Biochemist: How does a nanobody hold a helical surface where small and greasy side chains lie beside charged ones? The target is 1,5-anhydro-D-fructose reductase from Pseudomonadota, possibly just one domain.

Target sequence: MKQIRTGLIGTGYIGRCHAIAYSQVATVFPLKAELVLDYLAEITPELAEQKAREFGFKRATGNWRDIVNDPNIDVIDICTPNFLHKEIALAAIANGKHVYSENLLH

Starting nanobody: QVKLQQSGGGLVQPGGSLRLSCAASESISSYDAAGWYRQAPGNQRELVATILDSGSPLYADSVKGRFTISRDNAKNTVYLQMNNLEPGDTAVYYCNLIKLRGWTSADHYWGQGTQVTVSS

Predicted complex (target, then binder):
Amino acid sequence: MKQIRTGLIGTGYIGRCHAIAYSQVATVFPLKAELVLDYLAEITPELAEQKAREFGFKRATGNWRDIVNDPNIDVIDICTPNFLHKEIALAAIANGKHVYSENLLH
Amino acid sequence: QVKLQQSGGGLVQPGGSLRLSCAASESISSYDAAGWYRQAPGNQRELVATILDSGSPLYADSVKGRFTISRDNAKNTVYLQMNNLEPGDTAVYYCNLIKLRGWTSADHYWGQGTQVTVSS
């Protein structure tokens, strides 16, 4: 089964929702590929490690640049505050990553 | 459509230096990122360096500490200073501009490419 390796950047409310959805996707839908919860970033290494354990991610970093530069990451899910969104999206796009980003709805 | 004219490349010995230039036909400050990619024979085109929206550079791990990206908005020009060159740096180098079209999509604009060859 093909693996799709995911990087999650940010773990606020939206990031938590996305992490829960990832953990449930294979339970609800037949998949052609395995989602791998690989790399998680937060503002400090300590918070990233805590959230990675909580959400079932394999690796953690305090620097989102480590995720966008990692050749093994296929998809980057940006869940940071809006002021960082554009910078991270540009970095991910420049590295040829698939980018997922969700705006807040009213 | 913006045109990107590259210059600088060539043949250099290991340990040597080169400076690549890329002149844009319009203001580069209208774009969301400006950078350099390279492609060696048999490989995919890879990011070398880019200047992000904040003005911060992003470098590939393989070139950190040896390459420096810069831009001159008054001249609409992006530069790549390449120091301590290695044979593994041999590739065609492409100037690139990125314009975001949404949160997850972008247009890429490319220069014509210039050959850099590092050989003794």

Structural biologist: It has to cover the nonpolar patch while satisfying its polar neighbours. All structures and binding changes here are computed, not measured. Numbering runs sequentially along each chain, without an antibody scheme.

Biochemist: The binder's W103, in CDR3, rests against target N103. Would W103M tighten or loosen the grip?

Structural biologist: Tighten it, in the prediction, so this candidate becomes the current lead. Methionine settles against target H85 and K86, perhaps because a flexible chain suits that helix better.

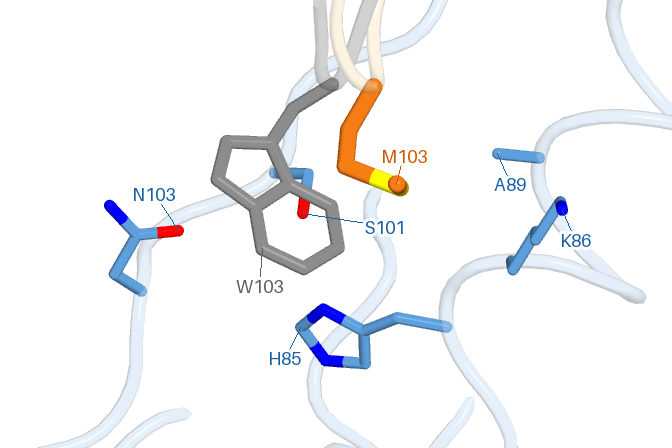
W103M near target H85, K86 and N103, with the old side chain gray, the new one orange and target residues blue. Only one of the repeated predictions is pictured each time, with dashes for its possible hydrogen bonds; the discussion ignores those that don't recur across predictions.

Biochemist: CDR3's L100 touches target K86 and L90. True or false: L100Y makes a weaker binder.

Structural biologist: True, predicted binding is far weaker. Tyrosine also reaches target A89 and I93, but binder M103 loses target K86. The ring may crowd the loop.

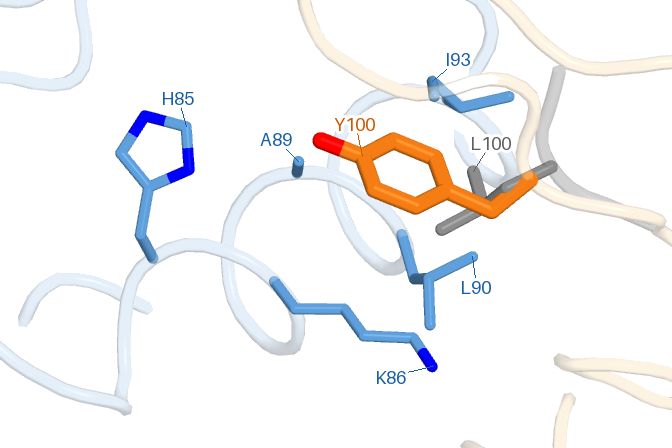
L100Y beside target K86, A89, L90 and I93.

Biochemist: CDR2's L58 contacts target R65 and A91, and CDR3's S105 grazes target I93. If I drop L58I with S105G, do I miss a better binder?

Structural biologist: No, modelled binding declines. Isoleucine keeps A91 but loses R65, and binder L52 slips off target E87 and A91. Branching near the backbone or a looser CDR3 could be responsible.

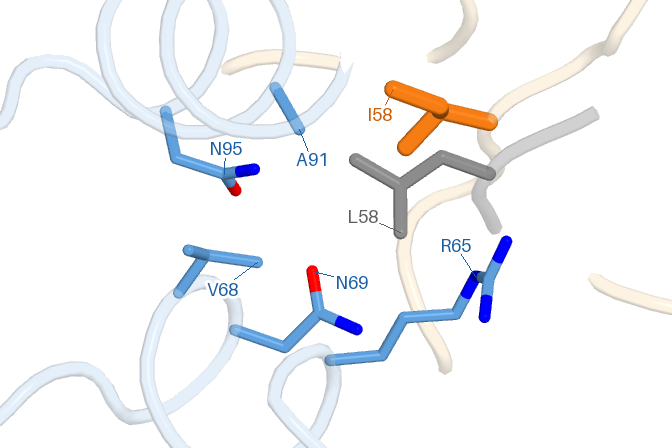
L58I near target R65 and A91.

Biochemist: CDR2's P57 makes a backbone hydrogen bond to target R65, while M103 meets target H85 and K86. Would P57I with M103W tighten or loosen the hold?

Structural biologist: Loosen it, as computed. I57 has no steady contact, and tryptophan moves to target S101, N103 and L105. Undoing the earlier gain plausibly contributes.

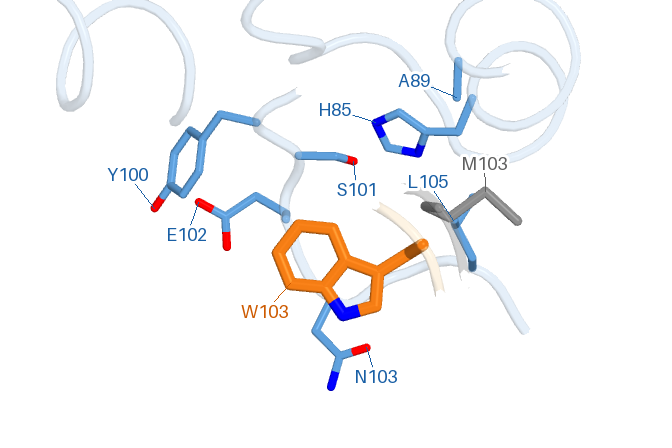
M103W near target H85, S101, N103 and L105.

Biochemist: True or false: M103S, replacing that same contact with target H85 and K86, weakens binding.

Structural biologist: False, predicted binding barely shifts, and methionine stays. Serine only brushes target A89, so the earlier gain may owe more to removing tryptophan than to methionine's contacts.

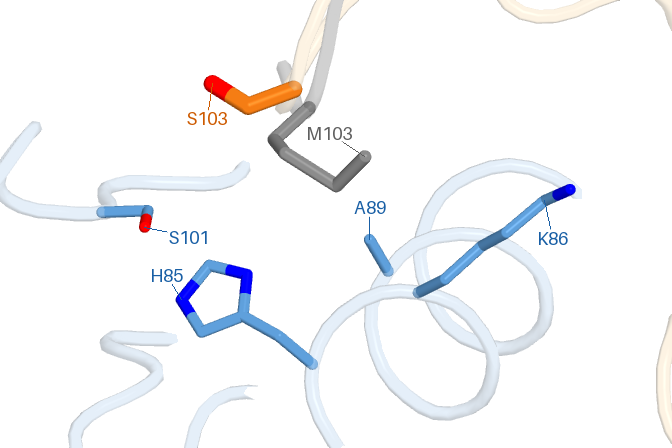
M103S beside target H85, K86 and A89.

Biochemist: CDR1's D32 forms a salt bridge with target K86 and touches L90, while binder S105 skims target I93. Would skipping D32M with S105R cost me a better binder?

Structural biologist: No, expected binding falls sharply, and the nanobody cannot be placed reliably. Losing the charge pair is a plausible cause, though arginine may share the blame.

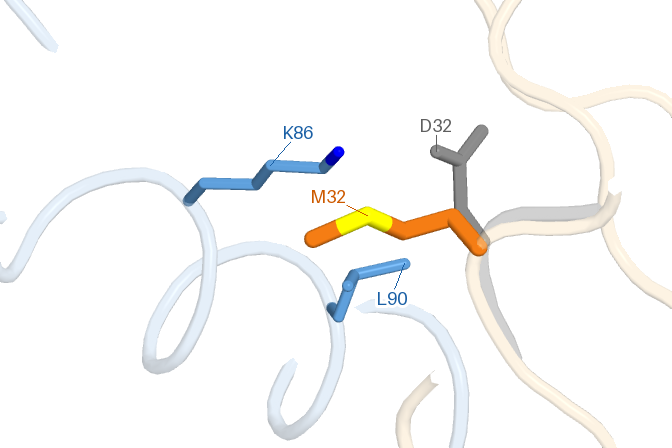
D32M laid onto the earlier design's pose, beside target K86 and L90.

Biochemist: Binder L58 lies against target R65 and A91. Would L58V tighten or loosen the grip?

Structural biologist: Loosen it greatly, in the model. Valine only grazes target N69, A91 and N95, and is probably too short to reach R65.

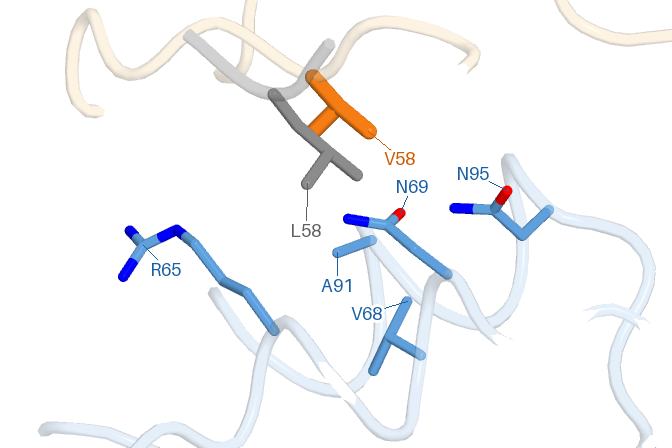
L58V among target R65, N69, A91 and N95.

Biochemist: CDR2's S54 hydrogen-bonds to target E87, and L58 still meets target R65 and A91. True or false: S54R with L58F weakens binding.

Structural biologist: True, it is predicted to be much weaker, with no dependable binding orientation. Either larger side chain might prevent CDR2 from seating.

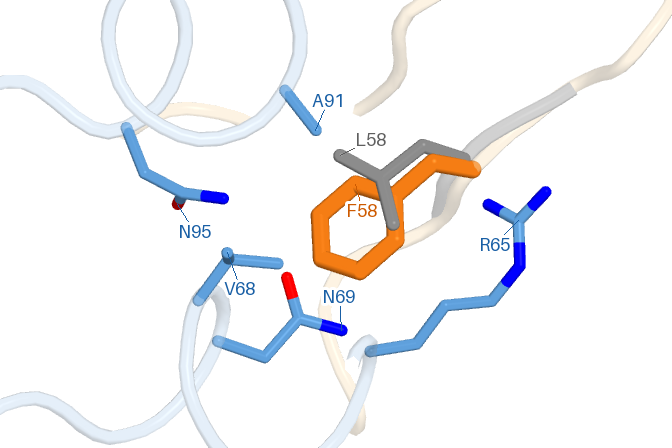
L58F laid onto the earlier design's pose, near target R65 and A91.

Biochemist: CDR3's I98 covers target A94. I'm tempted to drop I98P. Would I miss a better binder?

Structural biologist: No, computed binding declines steeply. Proline makes no lasting contact, and its ring may also distort the base of the loop.

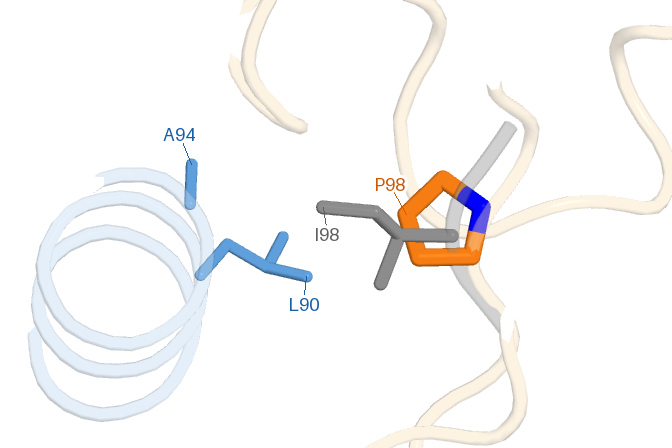
I98P near target L90 and A94.

Biochemist: CDR2's L52 sits on target E87, L90 and A91. Would L52F tighten or loosen the hold?

Structural biologist: Neither, likely, going by the prediction, so leucine stays. Phenylalanine touches the same residues while binder S54 loses its bond to E87. Extra bulk apparently adds little.

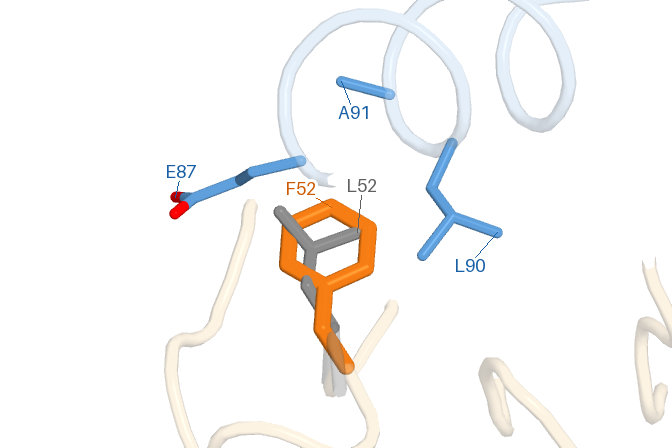
L52F against target E87, L90 and A91.

Biochemist: Take L52 on that same patch, and P57 with its backbone bond to target R65. True or false: L52Q with P57I weakens binding.

Structural biologist: False, predicted binding strengthens, and both changes join M103 in the current lead. Q52 hydrogen-bonds to the backbone of target E87 while still touching E87 and L90, and I57 keeps the R65 bond. Binder S56 replaces S54 in bonding to E87. Glutamine's amide plausibly helps, but this candidate doesn't separate the changes.

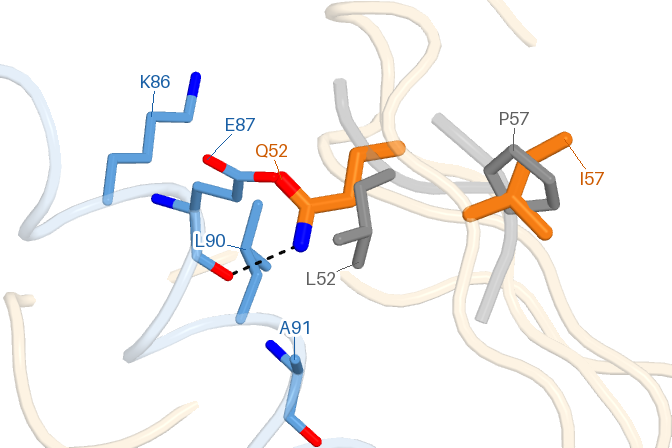
L52Q and P57I, with target K86, E87, L90 and A91.

Biochemist: CDR2's Y59 bonds through its backbone to target N69, and CDR3's A106 brushes target I93. Would dropping Y59L with A106E lose a better binder?

Structural biologist: No, modelled binding is far poorer, with no trustworthy placement. Glutamate may be unwelcome beside greasy I93, or tyrosine may support CDR2.

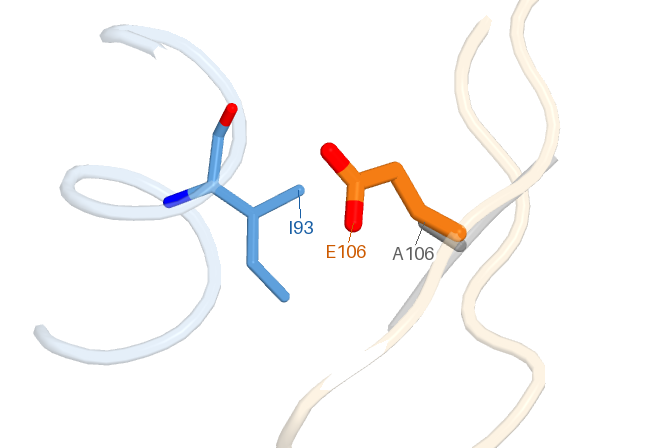
A106E laid onto the earlier design's pose, beside target I93.

Biochemist: CDR2's D53 forms a salt bridge with target K86, and L58 now touches target R65 and N69. Would D53N with L58M tighten or loosen the grip?

Structural biologist: Loosen it markedly, as predicted. Methionine additionally reaches target W64, V68 and A91, but N53 has no steady partner, and binder Y59 and D61 lose their bonds to N69. The lost polar contacts probably outweigh the added packing.

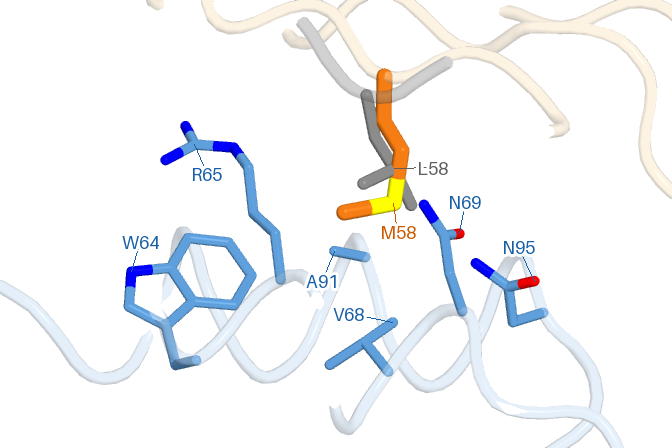
L58M among target W64, R65, V68, N69 and A91.

Biochemist: CDR3's H108 just reaches target I93. True or false: H108D makes a weaker binder.

Structural biologist: True, far weaker by prediction, and the arrangement becomes uncertain. So slight a contact hardly explains that, although a negative charge near I93 may be costly.

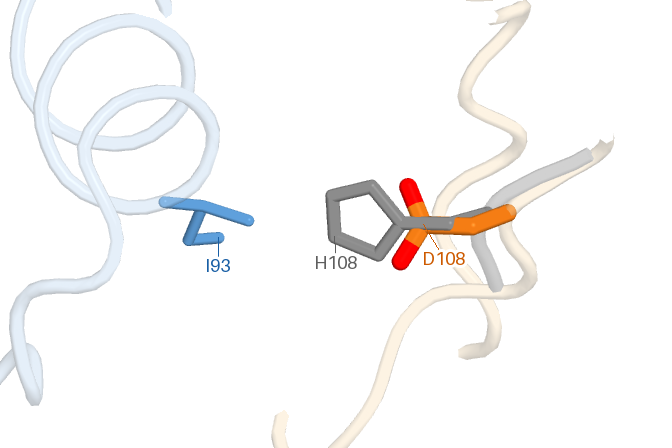
H108D laid onto the earlier design's pose, near target I93.

Biochemist: D53K replaces the aspartate paired with target K86. Would leaving it out mean missing a better binder?

Structural biologist: No, expected binding declines. Lysine finds no stable contact, presumably because it cannot pair with another positive charge.

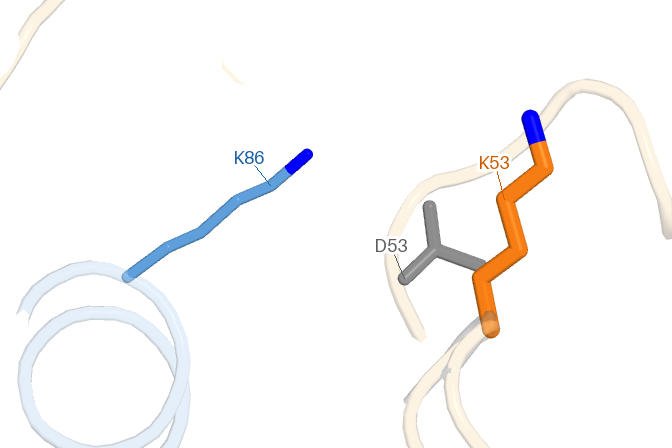
D53K beside target K86.

Biochemist: Binder Q52 bonds to target E87's backbone and touches L90. Would Q52F tighten or loosen the hold?

Structural biologist: Loosen it, in the model. The ring covers target E87, L90 and A91 but cannot make that bond, and binder S56 loses its bond to target R65. Since phenylalanine roughly matches leucine earlier, this suggests glutamine's polar tip matters.

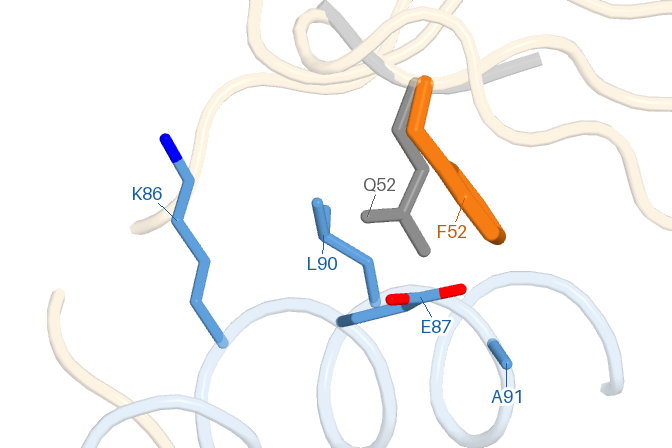
Q52F against target E87, L90 and A91.

Biochemist: In the current lead, L100 still rests on target K86 and L90. True or false: L100Y weakens binding in this setting.

Structural biologist: True, predicted binding is again far weaker, this time without a reliable placement. Tyrosine seems to fit poorly in either setting.

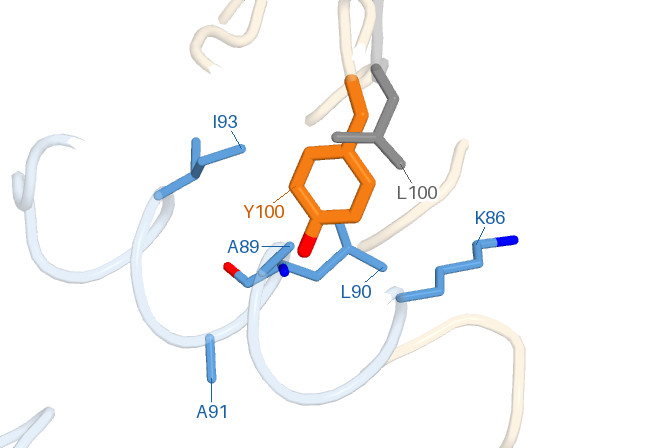
L100Y laid onto the earlier design's pose, near target K86, L90 and I93.

Biochemist: Which candidate comes out best overall?

Structural biologist: The one carrying L52Q, P57I and W103M. It is predicted to bind far better than the start, with moderate confidence in its interface.

Final sequence: QVKLQQSGGGLVQPGGSLRLSCAASESISSYDAAGWYRQAPGNQRELVATIQDSGSILYADSVKGRFTISRDNAKNTVYLQMNNLEPGDTAVYYCNLIKLRGMTSADHYWGQGTQVTVSS

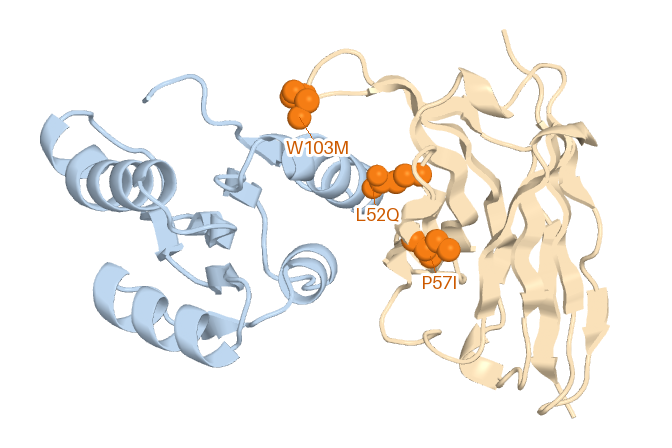
The whole final complex, with the target pale blue, the binder pale orange and side chains that differ from the start as orange spheres.

Biochemist: So what does this target want from a binder?

Structural biologist: The predictions favor aliphatic cover for target L90 and A94 from binder L100 and I98, with framework Y37 and L47 also on A94. They favor aspartates at binder 32 and 53 facing target K86, glutamine at 52 bonding to target E87's backbone, and leucine at 58 against target R65 and N69, flanked by backbone bonds from 57 and 59. Binder position 103 does better with methionine or serine than with tryptophan.

On the binder, they disfavor tyrosine at 100, proline at 98, valine at 58, lysine at 53 and aspartate at 108. Other replacements at 58, loss of D32 and glutamate at 106 also look risky, though they appear only in paired changes. Touching more of the target is no sure gain, and the predictions favor side chains that fit while preserving the surrounding polar bonds.